# Fitting a nanobody to a mixed surface on a DUF6878 protein

A surface that mixes greasy and charged groups poses a double problem: a binder must cover the nonpolar side chains while replacing the hydrogen bonds that nearby polar groups lose with water. The site studied here, on a DUF6878 domain-containing protein from Planctomycetia, was of this kind. It combined an aromatic-rich helix, a polar loop and a pair of strands.

Target sequence, possibly one domain of the protein: MTDSDSAADWMTAYQERLERERTEARQAMGKACDALDELGVTAVRIEYDGYGDSGAVEGVTATGPAGDVAIPADLREELISAAERLLPDGWENNTGAFGELVLDVAHRRLTREHNWRVETSEYDEEVWEL

Starting nanobody: QVQLVESGGGLVQAGGSLRLSCAASGSIYINSSVGWYRQAPGKQRELVAAIFSDDTTKYADSVKGRFTLSRDNAKNTVYLQMNSLKPEDTAVYYCNVFEDSNYWGQGTQVTVSS

Folding the sequences together gives this model.
């Protein structure tokens, strides 16, 4: 009996695909920094929110020393696509999550500020002597 | 800090049923992909059932039609309903959750007597 034909290939392949996509997304963010730098952008904030199996990037804001900087539509879409691949698997499901990715262009640093929404319960008790 | 806890294992006669639970706590949420693995003595660990973030399920051929995965989001728990159990299903059953990284429980023993 061998596990060479095991179902482990489905989950392993799924996880490896997600990790590959995350690697490609980080590389895309790095490449985007070159284009952003040429436009005078020093920071990009990419906001997201998701709940109930639905979620999206809600905003992309690029800024430079003098304030907001407009960026080309195709660059904006590349940033959105990369950001979506850098969120945790299933982030939008159930009670979901929200947050932002912050790209520091000069230092080529990407930070994900992520918030999982949680449901909790509180214990309560009442006793009646009959 | 961060834990997956399997429960529901035990001793059952062949043809019987058990329901395994995998309860996640801490910062682990079961809205991602979850797998149930098993490892029998002297054998390698094998995936028997998986539920993905889009709720698609897959089953190993050896358990199809007998095992059913489900998830209870309010309890942050995944269940494996195991019906028509056979002695060959005897193993330690582990759950696995993948989000940003893999996390594993410590396992629950299932023993099916002939």
């Amino acid at each position: 009996m061998t596990d060479s034909d095991s179902a482990a290939d489905w989950m392993t392949a799924y996880q490896e695909r997600l990790e590959r996509e995350r690697t490609e997304a980080r590389q895309a963010m790095g490449k985007a920094c070159d284009a952003l730098d040429e436009l005078g952008v020093t920071a990009v904030r990419i906001e997201y929110d998701g709940y109930g199996d639905s979620g999206a990037v809600e905003g992309v804001t690029a800024t430079g020393p003098a304030g907001d900087v407009a960026i080309p539509a195709d660059l904006r879409e590349e940033l959105i696509s990369a950001a979506e691949r850098l969120l945790p698997d299933g982030w939008e499901n159930n009670t979901g999550a929200f947050g932002e990715l912050v790209l520091d262009v000069a230092h080529r640093r990407l930070t994900r500020e992520h918030n999982w929404r949680v449901e909790t319960s509180e214990y309560d008790e009442e006793v009646w002597e009959l | 800090q961060v834990q997956l806890v399997e429960s529901g294992g035990g001793l059952v006669q062949a043809g019987g049923s058990l329901r395994l639970s995998c309860a996640a706590s801490g910062s682990i949420y079961i809205n991602s992909s979850v797998g149930w693995y098993r490892q029998a003595p002297g054998k390698q660990r094998e995936l028997v059932a998986a539920i993905f973030s889009d709720d698609t399920t897959k089953y190993a051929d050896s358990v199809k039609g007998r095992f059913t995965l489900s998830r209870d989001n309010a309890k942050n728990t995944v269940y494996l309903q195991m019906n028509s159990l056979k002695p060959e299903d005897t193993a330690v059953y582990y759950c696995n959750v993948f989000e940003d990284s893999n996390y594993w429980g410590q396992g629950t023993q299932v023993t099916v007597s002939s």

Numbering runs sequentially along each chain rather than following an antibody scheme. All structures and effects below were computed, so they are plausible predictions that no experiment has checked.

At the start, the binder's CDR1 touched target Met11 and Tyr14 on the helix, Asp89 and Asn93 in the loop, and Trp116 and Val118 further along. CDR2 reached both helix and loop, while CDR3 lay along target Gln15, Leu18 and Glu19 and paired with Arg22 and Arg112. Each design made one or more swaps in the incumbent, the best binder so far, and was compared with it.

## 1. Positions 33, 58 and 100

Ser33→Asn + Lys58→Thr + Asp100→Arg gave a predicted loss, and the starting sequence remained the incumbent. No reliable pose emerged, so only the old contacts offered clues. Binder Asp100 had formed salt bridges with target Arg22 and Arg112, which would probably repel an arginine. The other swaps could also have disturbed packing on the target helix.

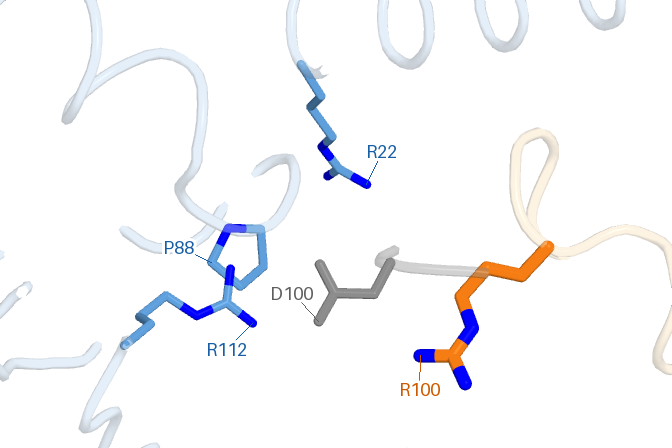
Asp100→Arg laid onto the earlier pose near target Arg22, Pro88 and Arg112, with the old side chain gray, the new one orange and target residues blue. Each close-up shows one of several predicted models, with close polar atoms joined by dashes; a bond that most other predictions lack is treated as absent in the text.

## 2. Positions 27, 31 and 100

Ser27→Ala + Asn31→Ser + Asp100→Glu was expected to reduce affinity and was dropped. Its placement was uncertain. Binder Asn31 had hydrogen-bonded to the backbone of target Asn93, which a shorter serine might not reach. Glu100 kept the negative charge but lengthened the side chain, possibly spoiling the salt-bridge geometry.

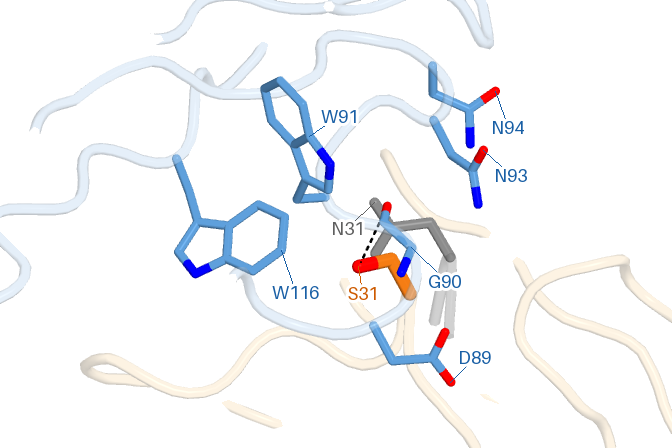
Asn31→Ser beside target Asp89, Gly90, Asn93 and Asn94.

## 3. Position 29

Tyr29→Arg produced a predicted gain and became the incumbent. The binder's tyrosine had rested on target Trp116 and Val118, whereas arginine rested on Trp116 alone, so extra contact was not the explanation. A guanidinium group can interact favorably with a tryptophan ring, and positive charge may suit this acidic target, but both reasons are inferences.

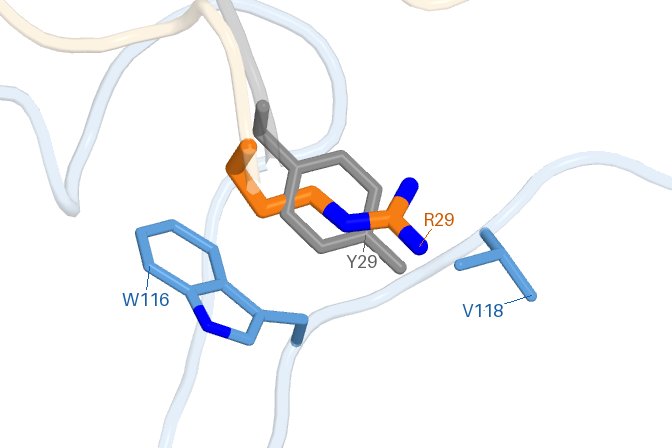
Tyr29→Arg beside target Trp116 and Val118.

## 4. Position 101

Ser101→Gly left the modelled interaction essentially unchanged, and the incumbent stayed. Neither residue made lasting contact with the target, suggesting that this CDR3 side chain contributed little.

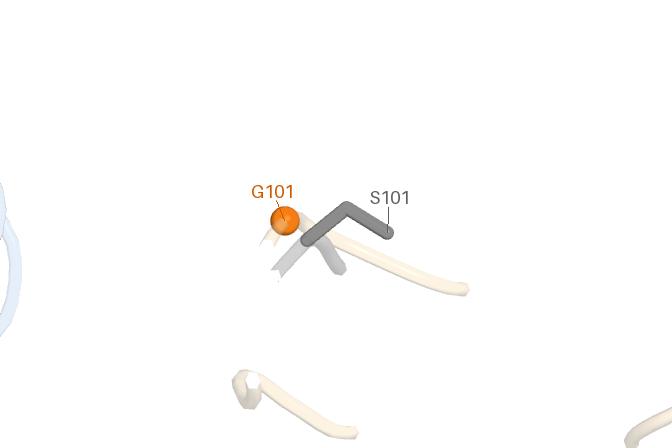
Ser101→Gly, with no target residue close enough to be drawn.

## 5. Positions 29, 32 and 100

With Arg29→Trp + Ser32→Phe + Asp100→Ala, the modelled interaction got weaker, and the swaps were discarded. No dependable pose was found. Alanine could not keep the binder's remaining Asp100 salt bridge, to target Arg112. Phenylalanine may have crowded target Asp89, where the small Ser32 had sat, and the previously favorable Arg29 was gone too.

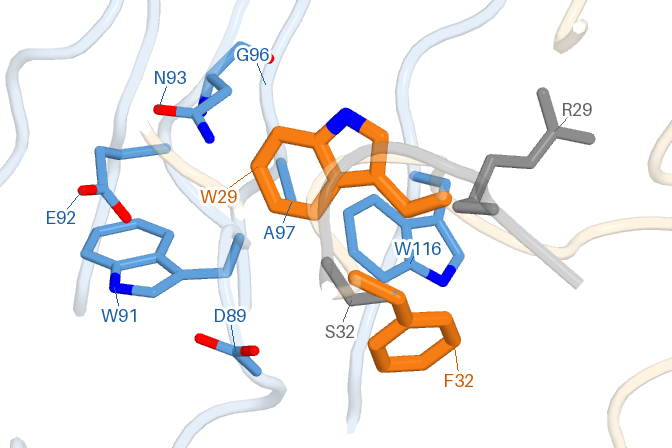
Arg29→Trp + Ser32→Phe laid onto the earlier pose near target Asp89, Asn93 and Trp116.

## 6. Positions 51, 52 and 99

Ile51→Val + Phe52→Asn + Glu99→Ser was expected to enhance affinity, and all three were carried forward. Binder Phe52 had packed against target Trp10, Met11 and Tyr14. The smaller Asn52 kept the two aromatic partners, while Val51 grazed Trp10 and Met11. Binder Ala50 took over from Leu47 on target Met11, Thr56 reached Trp10, and Asp100 settled against Pro88.

Removing the ring may have let CDR2 sit closer to the helix. Binder Ser99 kept the backbone hydrogen bond to target Arg22, so that bond did not require glutamate. No swap could be credited individually.

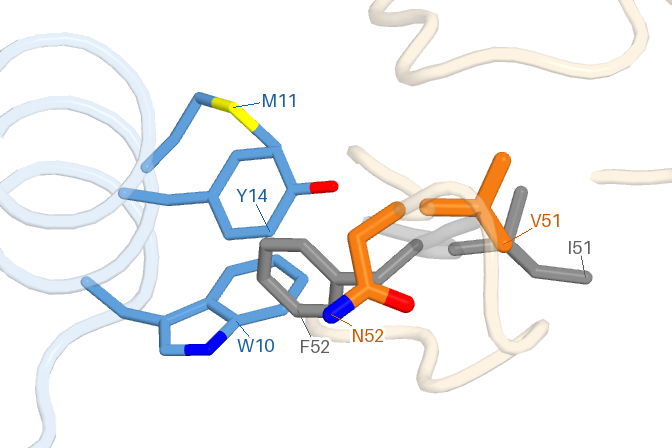
Phe52→Asn + Ile51→Val beside target Trp10, Met11 and Tyr14.

## 7. Positions 33, 59 and 98

Ser33→Ala + Tyr59→Pro + Phe98→His brought a large predicted loss and was rejected. The binder could not be placed reliably. Its Phe98 had covered target Gln15, Leu18 and Glu19, a job the more polar histidine might do poorly. Proline could also have distorted the backbone at 59, leaving the effect of Ala33 unknown.

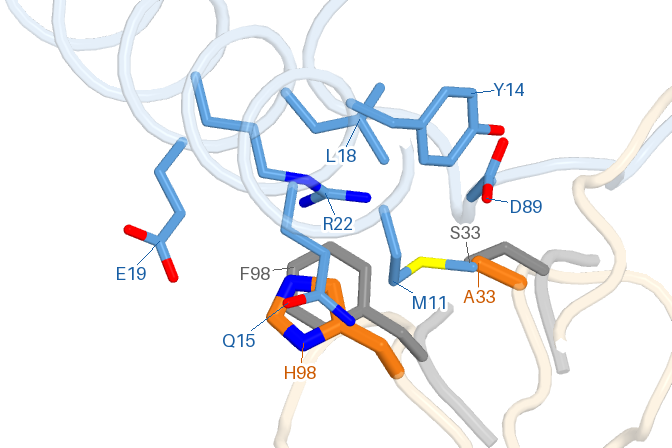
Ser33→Ala + Phe98→His near target Met11, Tyr14, Gln15, Leu18 and Glu19.

## 8. Positions 31, 33 and 58

Asn31→Thr + Ser33→Ala + Lys58→Arg made the modelled interaction stronger, giving a new incumbent. Binder Thr31 still hydrogen-bonded to the backbone of target Gly90 and still held Asn93 through its own backbone, although the side-chain bond to Asn93 disappeared. Ala33 preserved the packing on target Met11 and Tyr14 and the backbone bond to Asp89. Arg58 lay on target Ala7 and Trp10, as lysine had.

Elsewhere, binder Ser53 gained a backbone hydrogen bond to target Tyr14, and binder Asn73 lost its bond to target Asn94. Shedding a hydroxyl in the nonpolar surroundings of 33 may have helped, as may arginine's flat group beside tryptophan, but neither was tested alone.

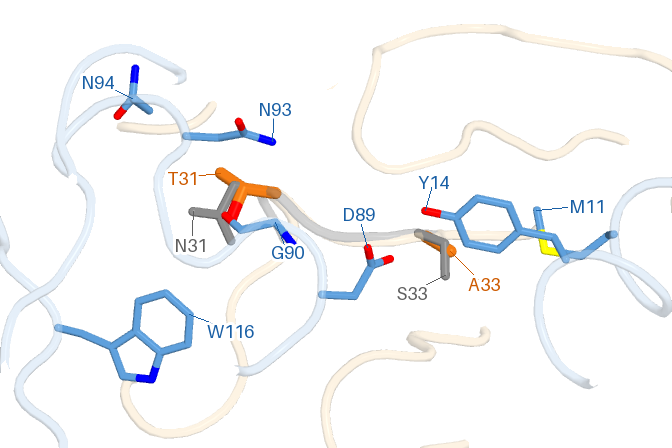
Asn31→Thr + Ser33→Ala near target Met11, Tyr14, Asp89, Gly90 and Asn93.

## 9. Position 34

Val34→Ile made no appreciable difference to predicted affinity and was not kept. Isoleucine only brushed target Met11, which valine had not steadily reached. Binder Ser27 gained a backbone bond to target Trp116 and binder Ala60 met target Ser4, but binder Asp61 approached the like-charged target Asp3. These effects may have cancelled.

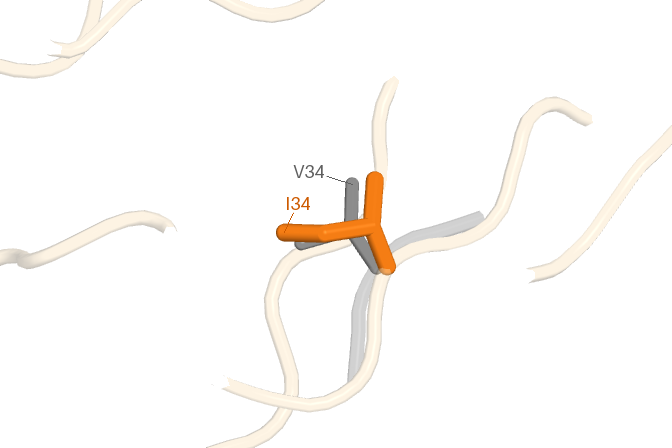
Val34→Ile, with no target residue near enough to be drawn.

## 10. Positions 56, 59 and 100

A predicted loss followed Thr56→Leu + Tyr59→Arg + Asp100→Gln, so the incumbent stood. Binder Gln100 stayed against target Pro88 and made a backbone bond to Arg22, but lost the salt bridge to Arg112. Leu56 hardly reached target Trp10, and Arg59 remained marginal at Ala7. Binder Ala50 gained contact with Trp10, while Ser53 lost its backbone bond to Tyr14. The missing ion pair was a plausible contributor.

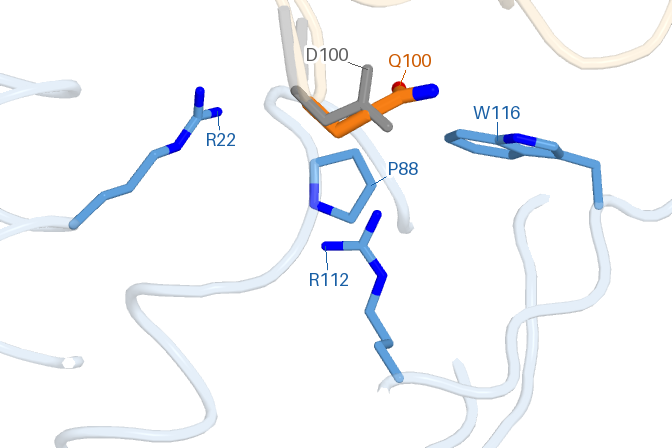
Asp100→Gln beside target Arg22, Pro88 and Arg112.

## 11. Positions 29, 58 and 99

Arg29→Tyr + Arg58→Lys + Ser99→Glu, which restored three starting residues, was expected to reduce affinity sharply and was set aside. Each kept its predecessor's target partners: Trp116 for 29, Ala7 and Trp10 for 58, and Arg22 for 99. However, binder Ser53 lost its backbone bond to target Tyr14, and binder Asn96 lost its bond to target Gln15. Such modest changes did not fully explain the drop. The swaps also made the binder more negative, perhaps a poor match for an acidic target.

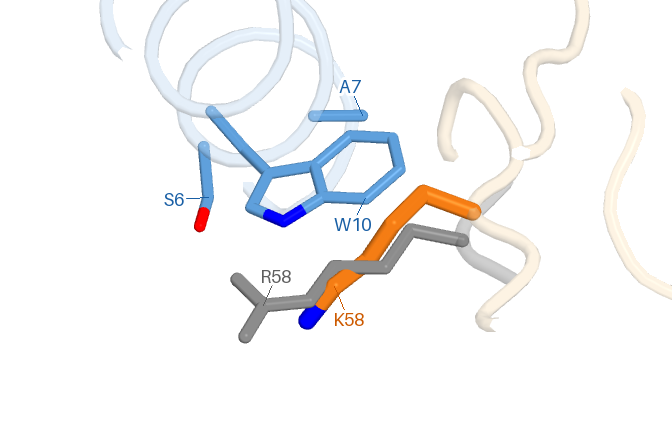
Arg58→Lys beside target Ser6, Ala7 and Trp10.

## 12. Positions 29, 53 and 58

The modelled interaction became much weaker with Arg29→Tyr + Ser53→Gly + Arg58→Asn, which was dropped. No trustworthy pose remained. Binder Ser53 had linked the target's helix and loop by hydrogen-bonding to Tyr14 and Asp89, and glycine lacks the hydroxyl to do so. Both arginines that lay against target tryptophans were also removed, so the cause could not be narrowed.

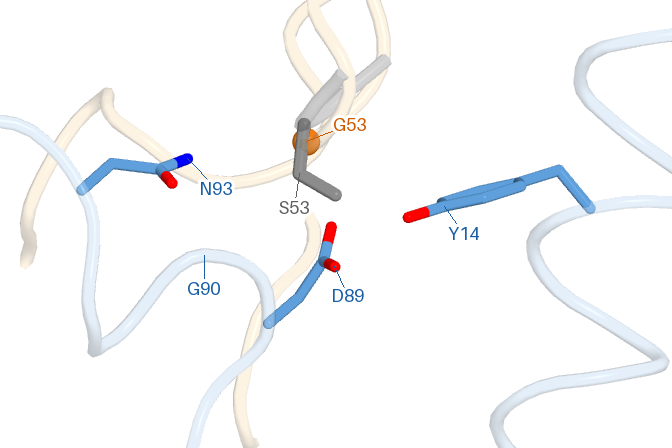
Ser53→Gly near target Tyr14, Asp89, Gly90 and Asn93.

## 13. Positions 29, 59 and 100

Arg29→Gln + Tyr59→Phe + Asp100→Tyr caused a large predicted loss and went no further. The binding arrangement was unresolved. Tyrosine put a bulky neutral ring where binder Asp100 had paired with target Arg112, and glutamine removed the positive charge beside target Trp116. Either could have mattered, as could the hydroxyl lost at 59.

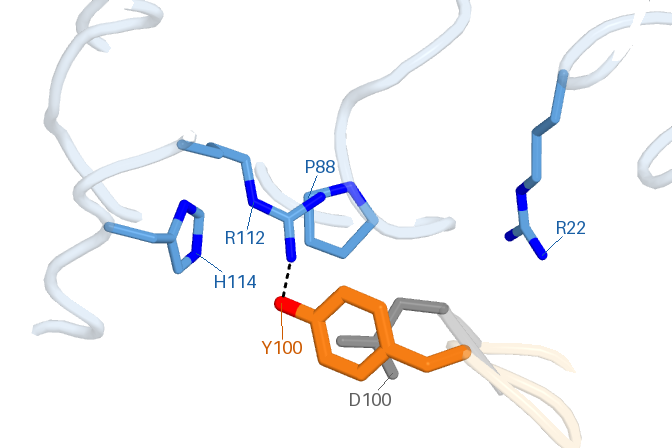
Asp100→Tyr near target Arg22, Pro88, Arg112 and His114.

## 14. Positions 59, 98 and 99

For Tyr59→Asn + Phe98→Met + Ser99→Gly, affinity was expected to fall steeply, and the incumbent was retained. No convincing pose was obtained. Methionine is nonpolar but lacks the flat face that binder Phe98 had laid over target Gln15, Leu18 and Glu19. Glycine may also have loosened the binder backbone that bonded to target Arg22.

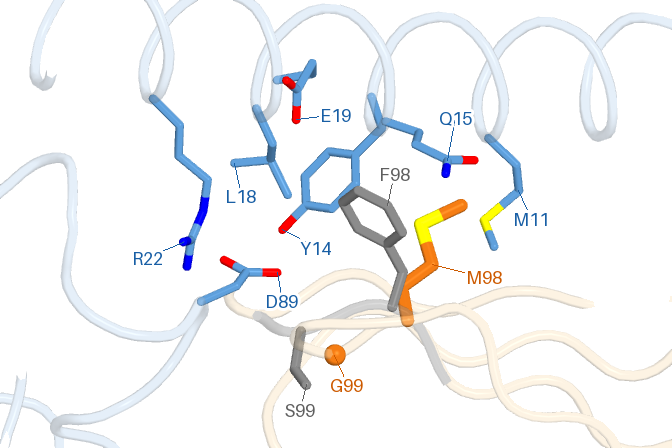
Phe98→Met + Ser99→Gly near target Gln15, Leu18, Glu19 and Arg22.

## 15. Positions 58, 59 and 98

Arg58→Ser + Tyr59→Trp + Phe98→Tyr weakened the modelled interaction and was not adopted. Binder Tyr98 kept the old ring's contacts and added a hydrogen bond to target Glu19. But Ser58 and Trp59 both lost touch with target Ala7, Thr56 left Trp10, and Ser53 lost its backbone bond to Tyr14. Despite new contacts from binder Ser27, Leu47 and Ala50, the cost plausibly arose around CDR2 rather than at 98.

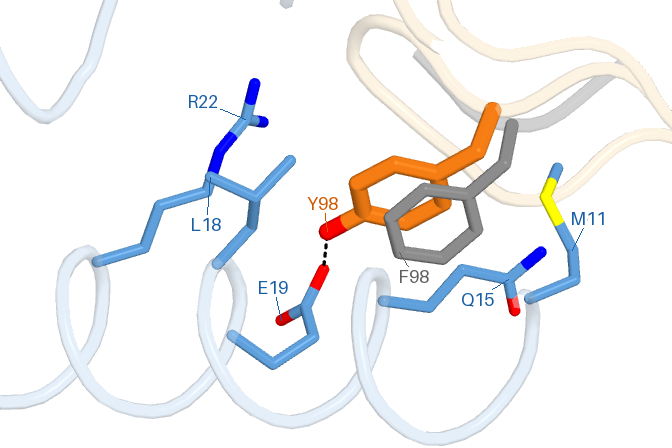
Phe98→Tyr beside target Gln15, Leu18 and Glu19.

## 16. Positions 52, 56 and 98

Asn52→Glu + Thr56→Phe + Phe98→Leu gave a predicted loss, leaving the incumbent in place. The pose shifted. Binder Glu52 gained a salt bridge to target Arg17 but left Trp10, as did Phe56, while Leu98 moved onto Met11, Tyr14 and Gln15. Binder Leu47 released target Ala7 and Ala8, and Ala33 lost its backbone bond to Asp89. The new ion pair, and a hydrogen bond from binder Ser32 to Asp89, apparently did not repay the rearrangement.

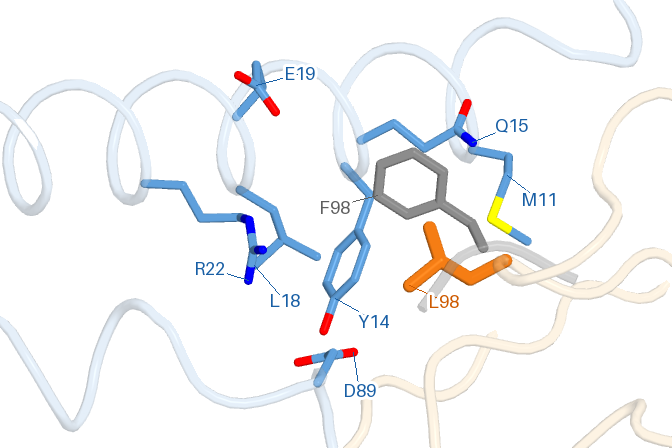
Phe98→Leu near target Met11, Tyr14, Gln15 and Leu18.

## 17. Positions 27, 52 and 98

Ser27→Arg + Asn52→Asp + Phe98→Arg was expected to reduce affinity greatly and was discarded. The pose could not be established. Aspartate introduced a charge where binder Asn52 had packed against target Trp10 and Tyr14, and arginine replaced the ring covering target Leu18. Stripping water from either charge could have been costly.

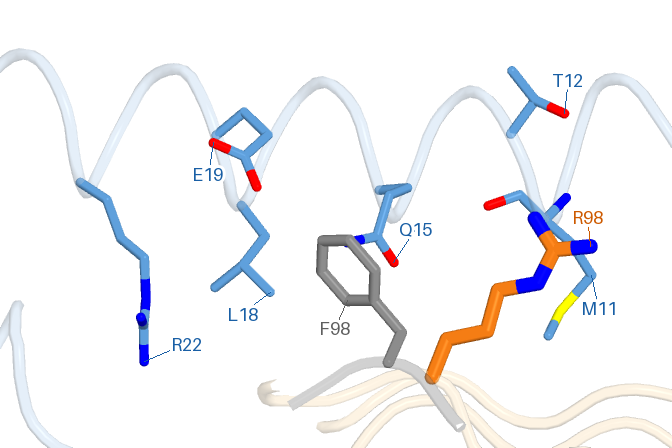
Phe98→Arg near target Gln15, Leu18, Glu19 and Arg22.

## 18. Position 59

Tyr59→Trp alone made the modelled interaction weaker, and the incumbent stayed. Both rings merely skimmed target Ala7, so the effect was probably indirect. Binder Ser53 lost its backbone bond to target Tyr14, and binder Asp61 pressed against the like-charged target Asp3, although Ser27 gained a backbone bond to Trp116. This swap may therefore have contributed to the loss in design 15.

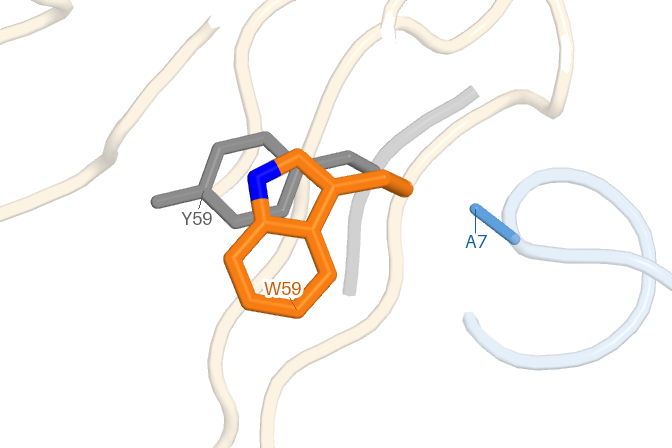
Tyr59→Trp beside target Ala7.

## The overall best design

Design 8 finished as the incumbent, carrying Tyr29→Arg + Asn31→Thr + Ser33→Ala + Ile51→Val + Phe52→Asn + Lys58→Arg + Glu99→Ser. It showed a large predicted gain over the start, with moderate confidence in the modelled interface.

Final nanobody: QVQLVESGGGLVQAGGSLRLSCAASGSIRITSAVGWYRQAPGKQRELVAAVNSDDTTRYADSVKGRFTLSRDNAKNTVYLQMNSLKPEDTAVYYCNVFSDSNYWGQGTQVTVSS

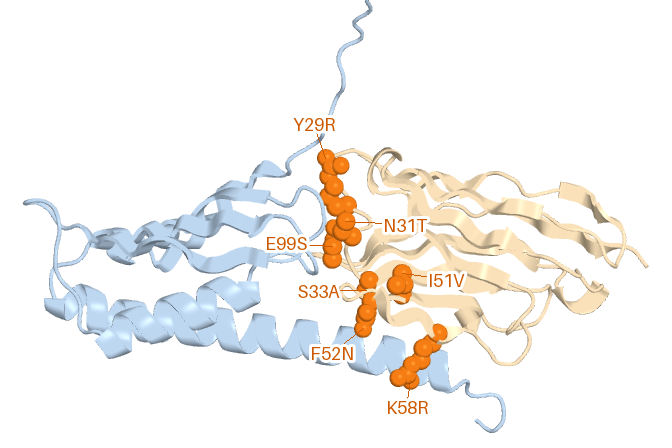
The whole final complex, with the target pale blue, the binder pale orange and side chains that differ from the start as orange spheres.

## What this target wants

The predictions favored arginine at binder position 29, against target Trp116, the only gain traced to a single swap. Support for the other preferences came from contacts and combined swaps.

Along the target helix, the predictions favored compact binder residues: Ala33 on Met11 and Tyr14, neutral Asn52 on Trp10 and Tyr14, and Thr56 on Trp10. The long Arg58 covered target Ala7 and Trp10, and Phe98 supplied a flat ring over Gln15, Leu18 and Glu19. At the target loop, small polar side chains were preferred, with binder Thr31 bonding to Gly90 and Ser53 bridging Asp89 and Tyr14. Binder Ser99 held target Arg22 through its backbone, and Asp100 provided a short acid for Arg112.

The predictions argued against tryptophan at 59 and, less directly, against bulk at 32 or 56, negative charge at 52, and replacing Asp100 or the ring at 98. The conservative swaps at 34 and 101 offered no predicted benefit. Overall, the predictions favored keeping helix and loop engaged together over adding an isolated hydrogen bond or salt bridge.